The starting design is a nanobody modelled against a winged helix-turn-helix domain-containing protein from Bacillota, with all three CDR loops and part of its framework touching the target.

Target: MMNLNRNNTHIRRTPVPTDLLLNPHLSNDAKAAAAILYTYDDSRWSLAEMAAGLHTTEEKLSEIFSVLNEWGYLNIHFEDGVSVLMLL

Starting nanobody: EVQLVESGGGLVQPGGSLTLSCAASGFTKNPLHMAWYRQAPGKKRELVAGIIVPRITDYMDSVKGRFTISRDNAKNSVYLQMNSLRAEDTAVYYCAAADRLKDVPDYWGQGTLVTVSS

The predicted pose of the binder on its target:
């Protein structure tokens, strides 16, 4: 059994939905990708940059996006004439 | 040099169908987002349908259920299947691509005219 001690004073944190991280139907790579998406402000990232950061391919990342979309964690909608990436 | 080339526009009767194609070349990496915009005479260009790799899509309300965007990342191509066409769908349709979401697309095609008329 591992004991966790949390010191929350100075570490920058990104909230990620707990049910996403604990979802048994998501691969570890999908959970990692999702967590990184939640660090991105206003989506000024590219598929290539994200794939490089995860040490994976754009193809694998695209499949992860599809799975996240199926679970409702990732969608797009239109706002002010542009597509906006929506995270829960 | 990035190029987007639309094809498939033409004259079609109301209730008809048309498939637009957009061939992308010159990308070193697949763009995150591709979309179709349209512009009718005297109107602002408007976003019709968007797709994020590989199959995450959305549509403007007036075309939902009639139009389908799809994307073939292996060919760097995007398509717009337009069914149940109406006179108000008459416009120049533009293919667009962006490496990132949120802003107007970085790359645009020259457009293909769709005319819906009896």
């Amino acid at each position: 059994m591992m004991n966790l001690n949390r010191n929350n004073t100075h570490i920058r944190r990104t909230p990620v939905p707990t049910d996403l991280l604990l979802n048994p139907h998501l691969s570890n790579d999908a959970k990692a990708a999702a967590a990184i998406l939640y660090t991105y402000d206003d989506s000024r990232w590219s598929l290539a940059e994200m794939a490089a950061g995860l040490h994976t391919t754009e193809e694998k990342l695209s499949e992860i996006f599809s799975v996240l979309n199926e679970w409702g964690y990732l969608n797009i909608h239109f706002e002010d004439g542009v597509s906006v990436l929506m995270l829960l | 040099e990035v190029q987007l080339v639309e094809s498939g526009g033409g004259l079609v009767q109301p209730g008809g169908s048309l498939t637009l194609s957009c061939a992308a070349s010159g990308f070193t990496k697949n763009p995150l987002h591709m979309a179709w915009y349209r512009q009718a005479p005297g109107k602002k260009r408007e976003l019709v349908a968007g797709i994020i790799v590989p199959r995450i899509t959305d549509y403007m309300d007036s075309v939902k259920g009639r139009f389908t965007i799809s994307r073939d990342n292996a060919k760097n191509s995007v398509y717009l299947q337009m069914n149940s066409l109406r006179a108000e769908d008459t416009a120049v349709y533009y293919c667009a691509a962006a490496d990132r979401l949120k802003d107007v697309p970085d790359y645009w095609g020259q457009g293909t005219l769709v005319t819906v008329s009896s």

Every structure and outcome here is computed, and none has been tested experimentally. Numbering is sequential along each chain, not by an antibody scheme, and residues are the nanobody's unless assigned to the target.

CDR2 lies across the target's Ser62 to Asn69 helical stretch and the strand bearing its Ile76 and Phe78. In CDR1, His33 hydrogen-bonds to target Ser83. In CDR3, Arg100, Lys102 and Asp103 form salt bridges with target Glu49, Asp42 and Arg44, respectively. Each variant is compared with the working design, the best so far.

Ile52Met with Arg100Met is computed to be strongly unfavorable. Branched Ile52 rests on target Ile76, while Arg100 hydrogen-bonds to the target's Arg44 backbone besides making its salt bridge. With flexible, neutral methionines there, no reliable pose emerges, and neither substitution can be blamed alone.

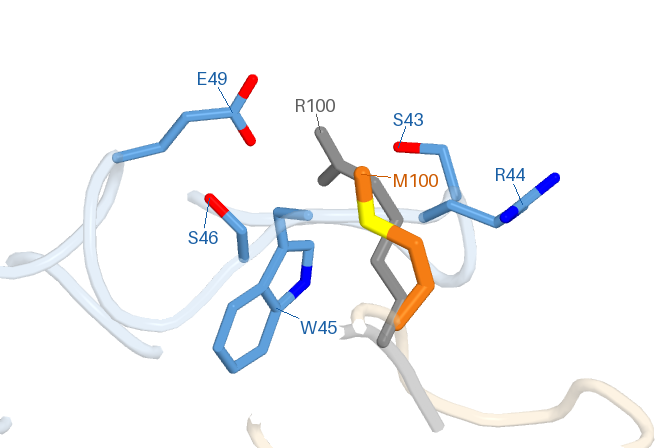
Arg100Met is shown near target Arg44 and Glu49, with the old side chain gray, the new one orange and target residues blue. Here and below, any dashes link polar atoms that lie close in one sampled model; a bond that most other predictions lack is treated as absent in the text.

Leu32Ile with Asp99Val comes out ahead in the prediction and becomes the working design. Leu32 only grazes the target, whereas Ile32 packs against target Leu47. Val99, like the aspartate, just skims target Trp45 to Leu47. Better packing may help, as may removing a charge beside nonpolar groups, and Asn30 gains a hydrogen bond to target Glu58.

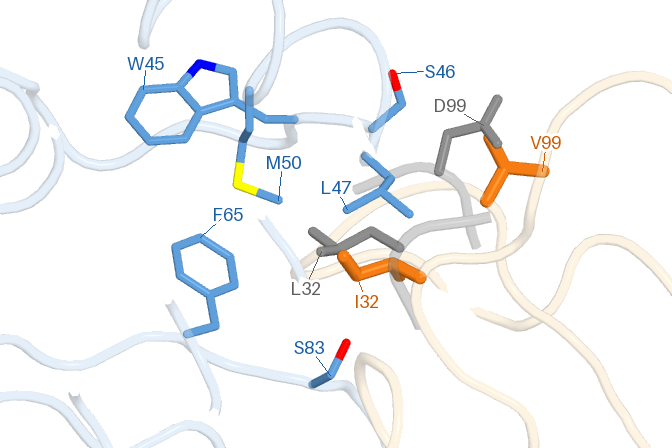
Leu32Ile and Asp99Val are shown with target Trp45, Leu47 and Phe65.

With Pro54Ser and Arg100Ile, predicted binding is much weaker. The design gives up a rigid CDR2 proline on target Ser62 and the charge that pairs with target Glu49. Its placement is too uncertain to show which matters.

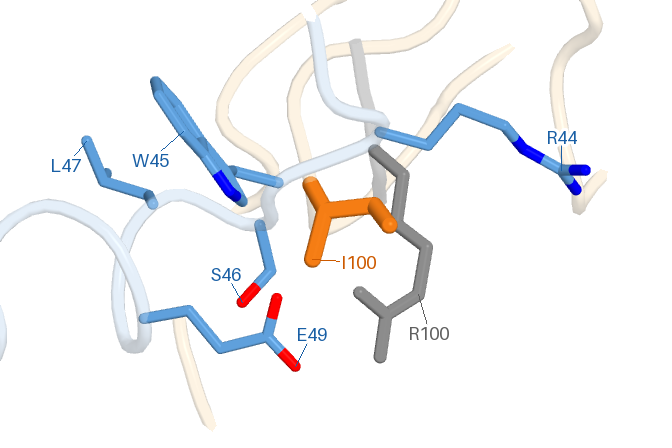
Arg100Ile is overlaid on the earlier pose beside target Arg44, Trp45 and Glu49.

Pro54Glu with Lys102Arg is expected to reduce affinity sharply. Proline's ring is lost from beside target Ser62, and a bulkier cation replaces the lysine paired with target Asp42. No dependable new contacts are available to explain the drop.

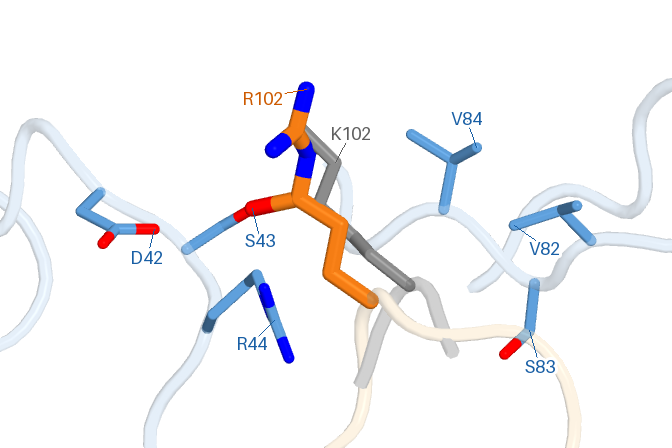
Lys102Arg is shown near target Asp42 and Ser83.

Lys102Thr with Asp103Leu is computed to be strongly favorable, and both are carried forward. The salt bridges to target Asp42 and Arg44 disappear and the nanobody shifts. Thr102 now meets target Ser43, and Leu103 lies along the target strand at Ser83, Val84 and Leu85. Burying nonpolar surface plausibly outweighs ion pairs that must compete with water, though neither substitution is tested alone.

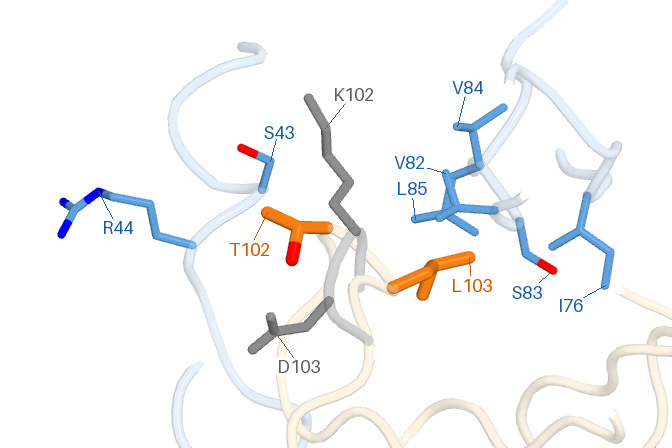
Lys102Thr and Asp103Leu are shown with target Ser43, Arg44 and Ser83 to Leu85.

Val53Ile with Leu101Gln falls far behind in the prediction. In the working design, Val53 fits against target Leu47, Ser62 and Phe65, and Leu101 nestles among target Leu37, Asp42, Trp45 and Leu85. The variant has no convincing pose, perhaps because isoleucine crowds one site or a polar amide suits the other poorly.

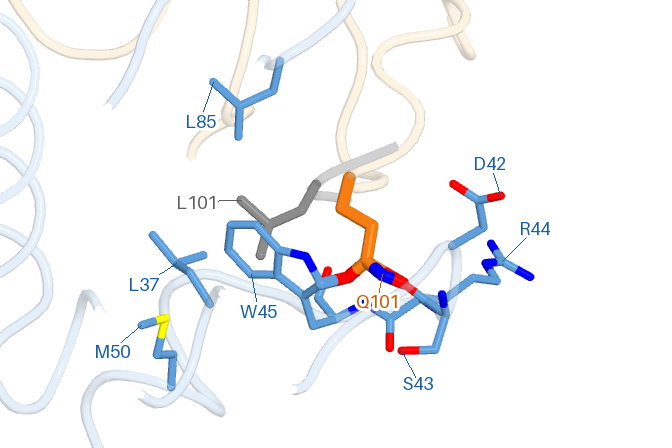
Leu101Gln is shown among target Leu37, Trp45 and Leu85.

Predicted binding is far weaker with Val53Gln and Val99Leu. Glutamine brings length and polarity to valine's largely nonpolar site, while leucine enlarges a residue that hardly reaches the target. Either could explain why the complex cannot be modelled reliably.

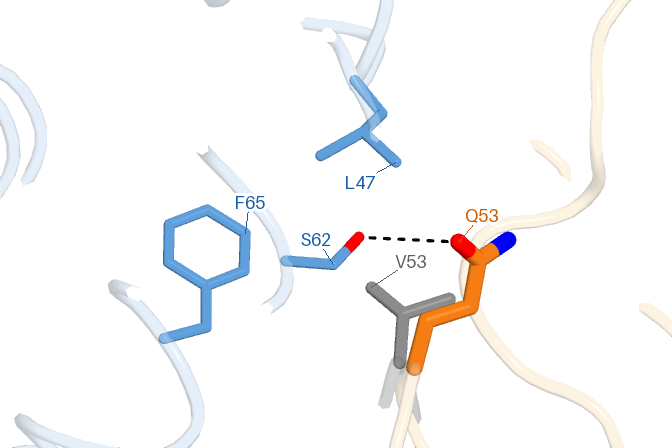
Val53Gln is shown with target Leu47, Ser62 and Phe65.

Lys29Ile with Val99Leu is computed to be very unfavorable. Leu99 gains a backbone hydrogen bond with target Leu47, but Ile29 cannot keep lysine's salt bridge to target Glu49 and finds no lasting partner. Ile32 also leaves target Phe65, and the losses seem to outweigh the gains.

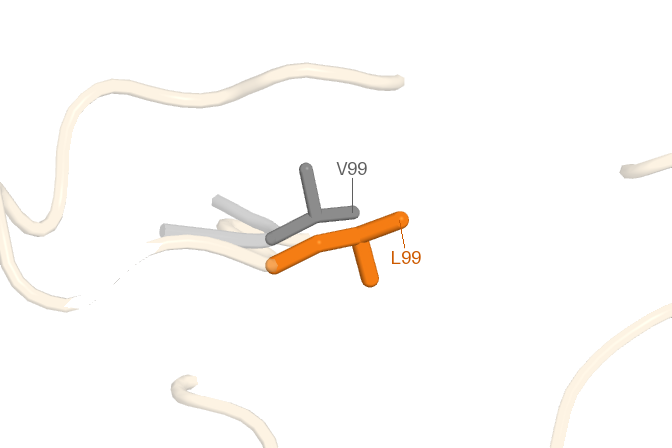
Val99Leu is shown with no target residue close enough to draw.

Tyr59Glu with Leu103Val is expected to reduce affinity greatly. Tyr59 only brushes target Phe78, whereas Leu103 covers the target strand. The shorter valine may lose that reach, or the new charge may be unwelcome, but the pose is too doubtful to tell.

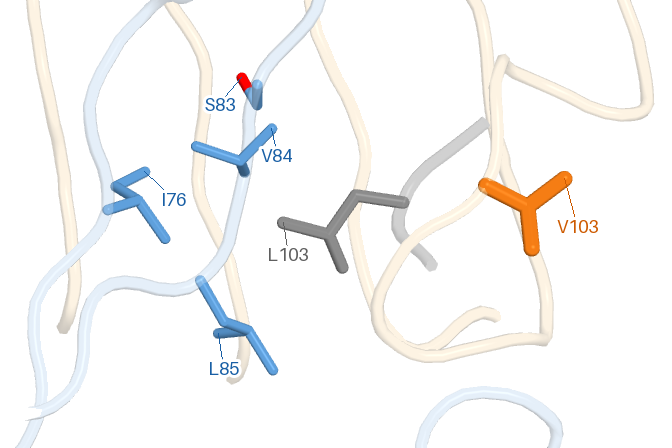
Leu103Val is overlaid on the earlier pose by target Ser83, Val84 and Leu85.

Val99Ser with Leu101Tyr comes out far behind in the prediction. Leu101's packing and backbone hydrogen bond with target Trp45 vanish as the nanobody moves, leaving Tyr101 grazing target Ala48 and Ser99 without a stable contact. Tyrosine may be too large for leucine's pocket.

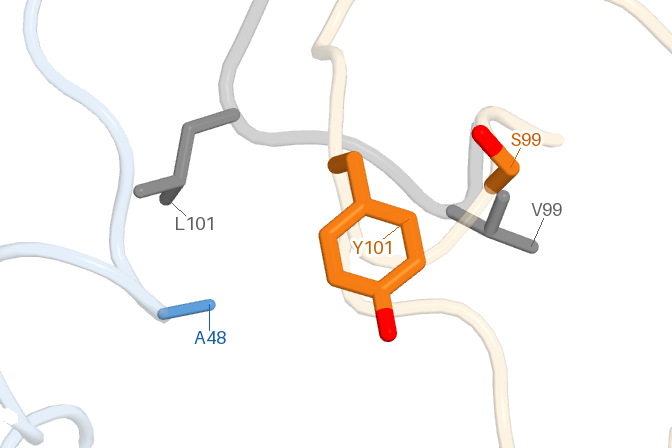
Leu101Tyr and Val99Ser are shown near target Ala48, with the old binder laid onto the new pose.

Asn30Thr with Arg100Gly leaves predicted binding about the same, so the working design stands. Thr30 keeps the hydrogen bond to target Glu58 and adds packing on target Leu47, while Gly100 surrenders arginine's bonds to target Arg44 and Glu49. Either those bonds matter little here or threonine compensates.

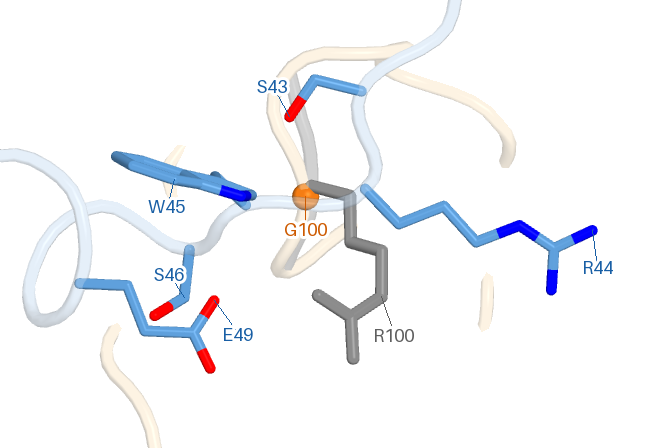
Arg100Gly is shown near target Arg44, Trp45 and Glu49.

Arg55Tyr with Ile56Trp is computed to be highly unfavorable. Arg55 has no regular partner in the working design, but Ile56 sits against target Phe65 and Asn69. Two large rings may not fit beside this helix, although there is no trustworthy pose to confirm it.

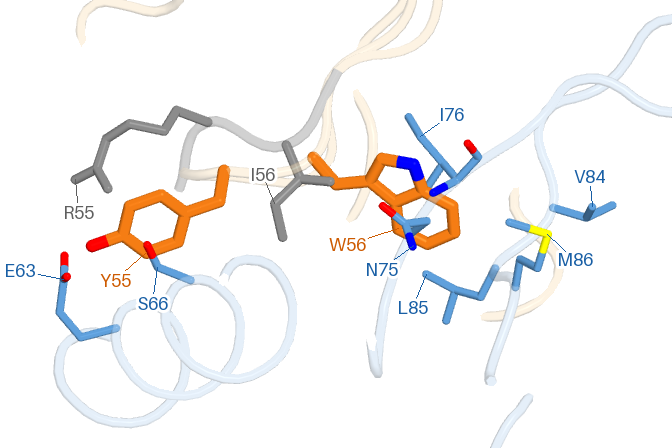
Arg55Tyr and Ile56Trp are overlaid on the earlier pose near target Glu63, Ser66 and Ile76.

For Gly50Val with Val53Thr, predicted binding is much weaker. Valine adds bulk where glycine lies near target Ile76 and Phe78, and threonine puts a hydroxyl into Val53's site by target Phe65. Crowding or buried polarity could account for the unresolved placement.

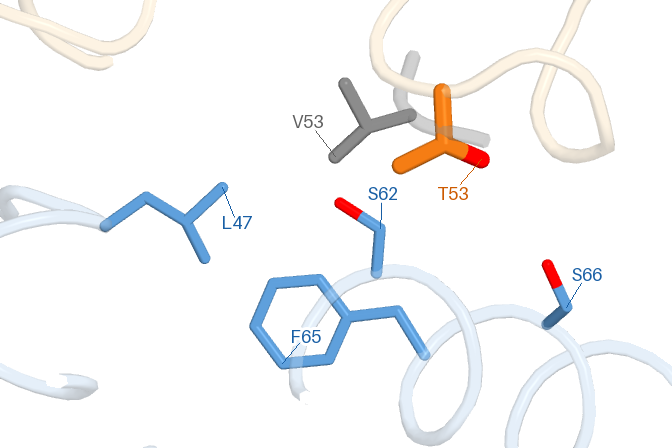
Val53Thr is shown with target Leu47, Ser62 and Phe65.

Asn30Arg with Leu101Val is expected to reduce affinity. Arg30 trades the hydrogen bond to target Glu58 for a salt bridge with target Glu59 and contact with target Leu47. Val101 holds on to target Trp45 but no longer reaches the target's Leu37, Asp42 or Leu85, suggesting an underfilled pocket.

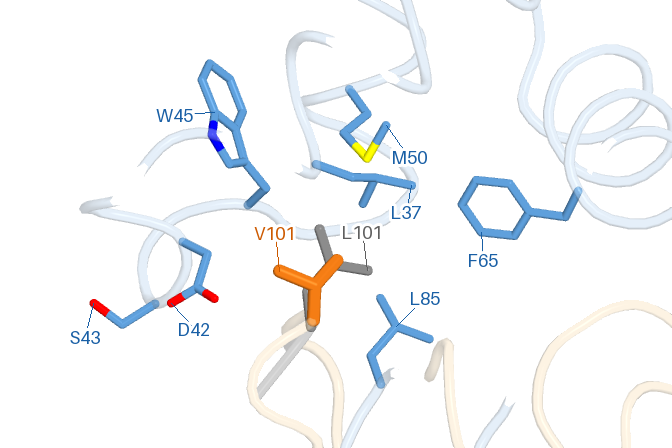
Leu101Val is shown among target Leu37, Trp45 and Leu85.

Arg100Thr with Thr102Ser comes out roughly level in the prediction and is not kept. Thr100 rests on target Arg44 and Trp45 without a salt bridge, and Ser102 adds a backbone hydrogen bond to target Ser43. Again, arginine appears replaceable in this pose.

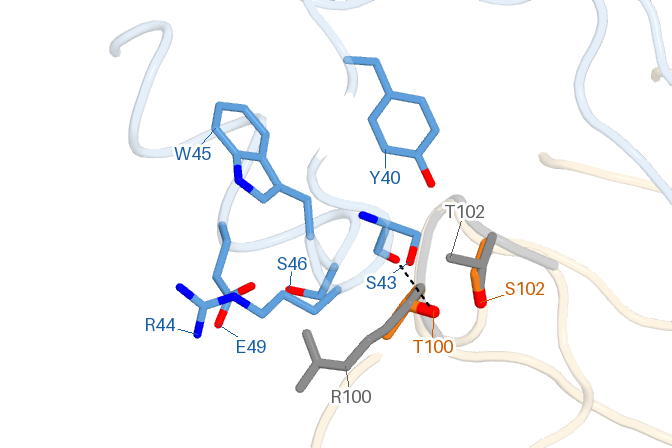
Arg100Thr and Thr102Ser are shown with target Ser43, Arg44 and Trp45.

Ile56Asn alone is computed to be strongly unfavorable. A polar amide replaces the hydrocarbon against target Phe65 and Asn69, and the nanobody no longer settles convincingly. Since nothing else changes, nonpolar packing at this position is probably important.

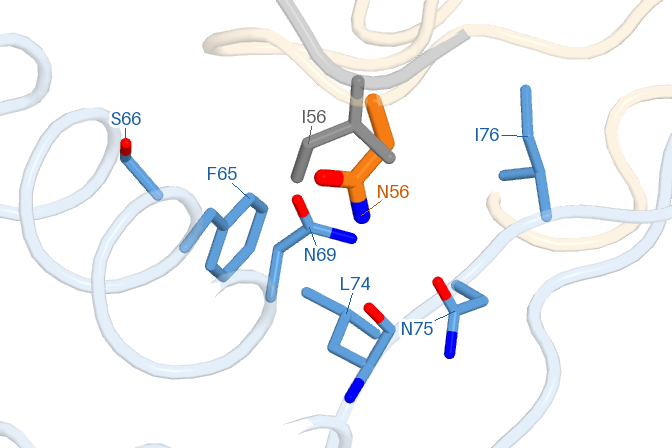
Ile56Asn is overlaid on the earlier pose beside target Phe65 and Asn69.

Pro54Glu alone is expected to enhance affinity and joins the working design. Proline's packing on target Ser62 and Ser66 gives way to a negative charge near target Glu63, which should repel and does not explain the gain. Nearby adjustments may, as Ile52 reaches target Phe65 and Ile32 meets target Leu47. The earlier setback with this substitution may therefore reflect Lys102Arg or the different CDR3 around it.

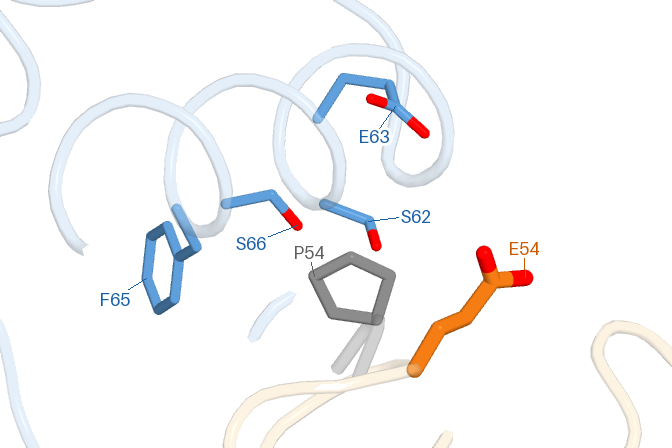
Pro54Glu is shown with target Ser62, Glu63 and Ser66.

This design is the best overall, with predicted binding far stronger than at the start. It carries Leu32Ile, Pro54Glu, Asp99Val, Lys102Thr and Asp103Leu.

Final nanobody: EVQLVESGGGLVQPGGSLTLSCAASGFTKNPIHMAWYRQAPGKKRELVAGIIVERITDYMDSVKGRFTISRDNAKNSVYLQMNSLRAEDTAVYYCAAAVRLTLVPDYWGQGTLVTVSS

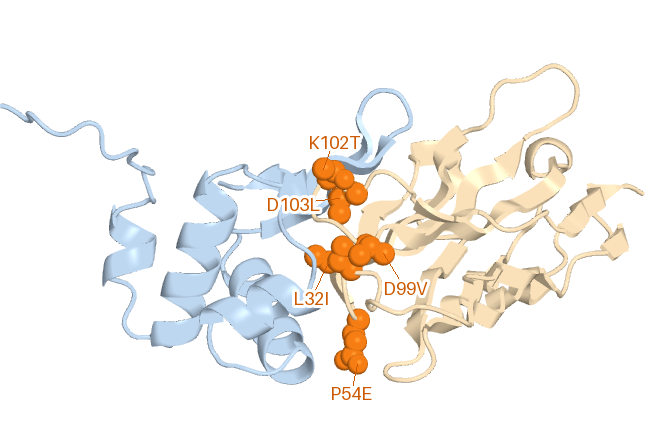
The final complex has the target in pale blue, the binder in pale orange and side chains that differ from the start as orange spheres.

Against this target, the predictions favor well-fitted aliphatic side chains. In CDR3, that means Leu101 in the pocket around target Leu37 and Trp45, and Leu103 along the target's Ser83 to Leu85 strand, with a small polar residue between them. Ile32, Ile52, Val53 and Ile56 gather around target Phe65. Hydrogen bonds from positions 30 and 33 to target Glu58 and Ser83 accompany this packing, while position 54 accepts glutamate and position 100 can vary once Thr102 and Leu103 are present.

The clearest thing to avoid is a polar residue such as asparagine at 56. Paired substitutions also argue, less directly, against changing size or polarity at 53 and 101, shortening Leu103, or preserving the CDR3 salt bridges at the expense of nonpolar packing.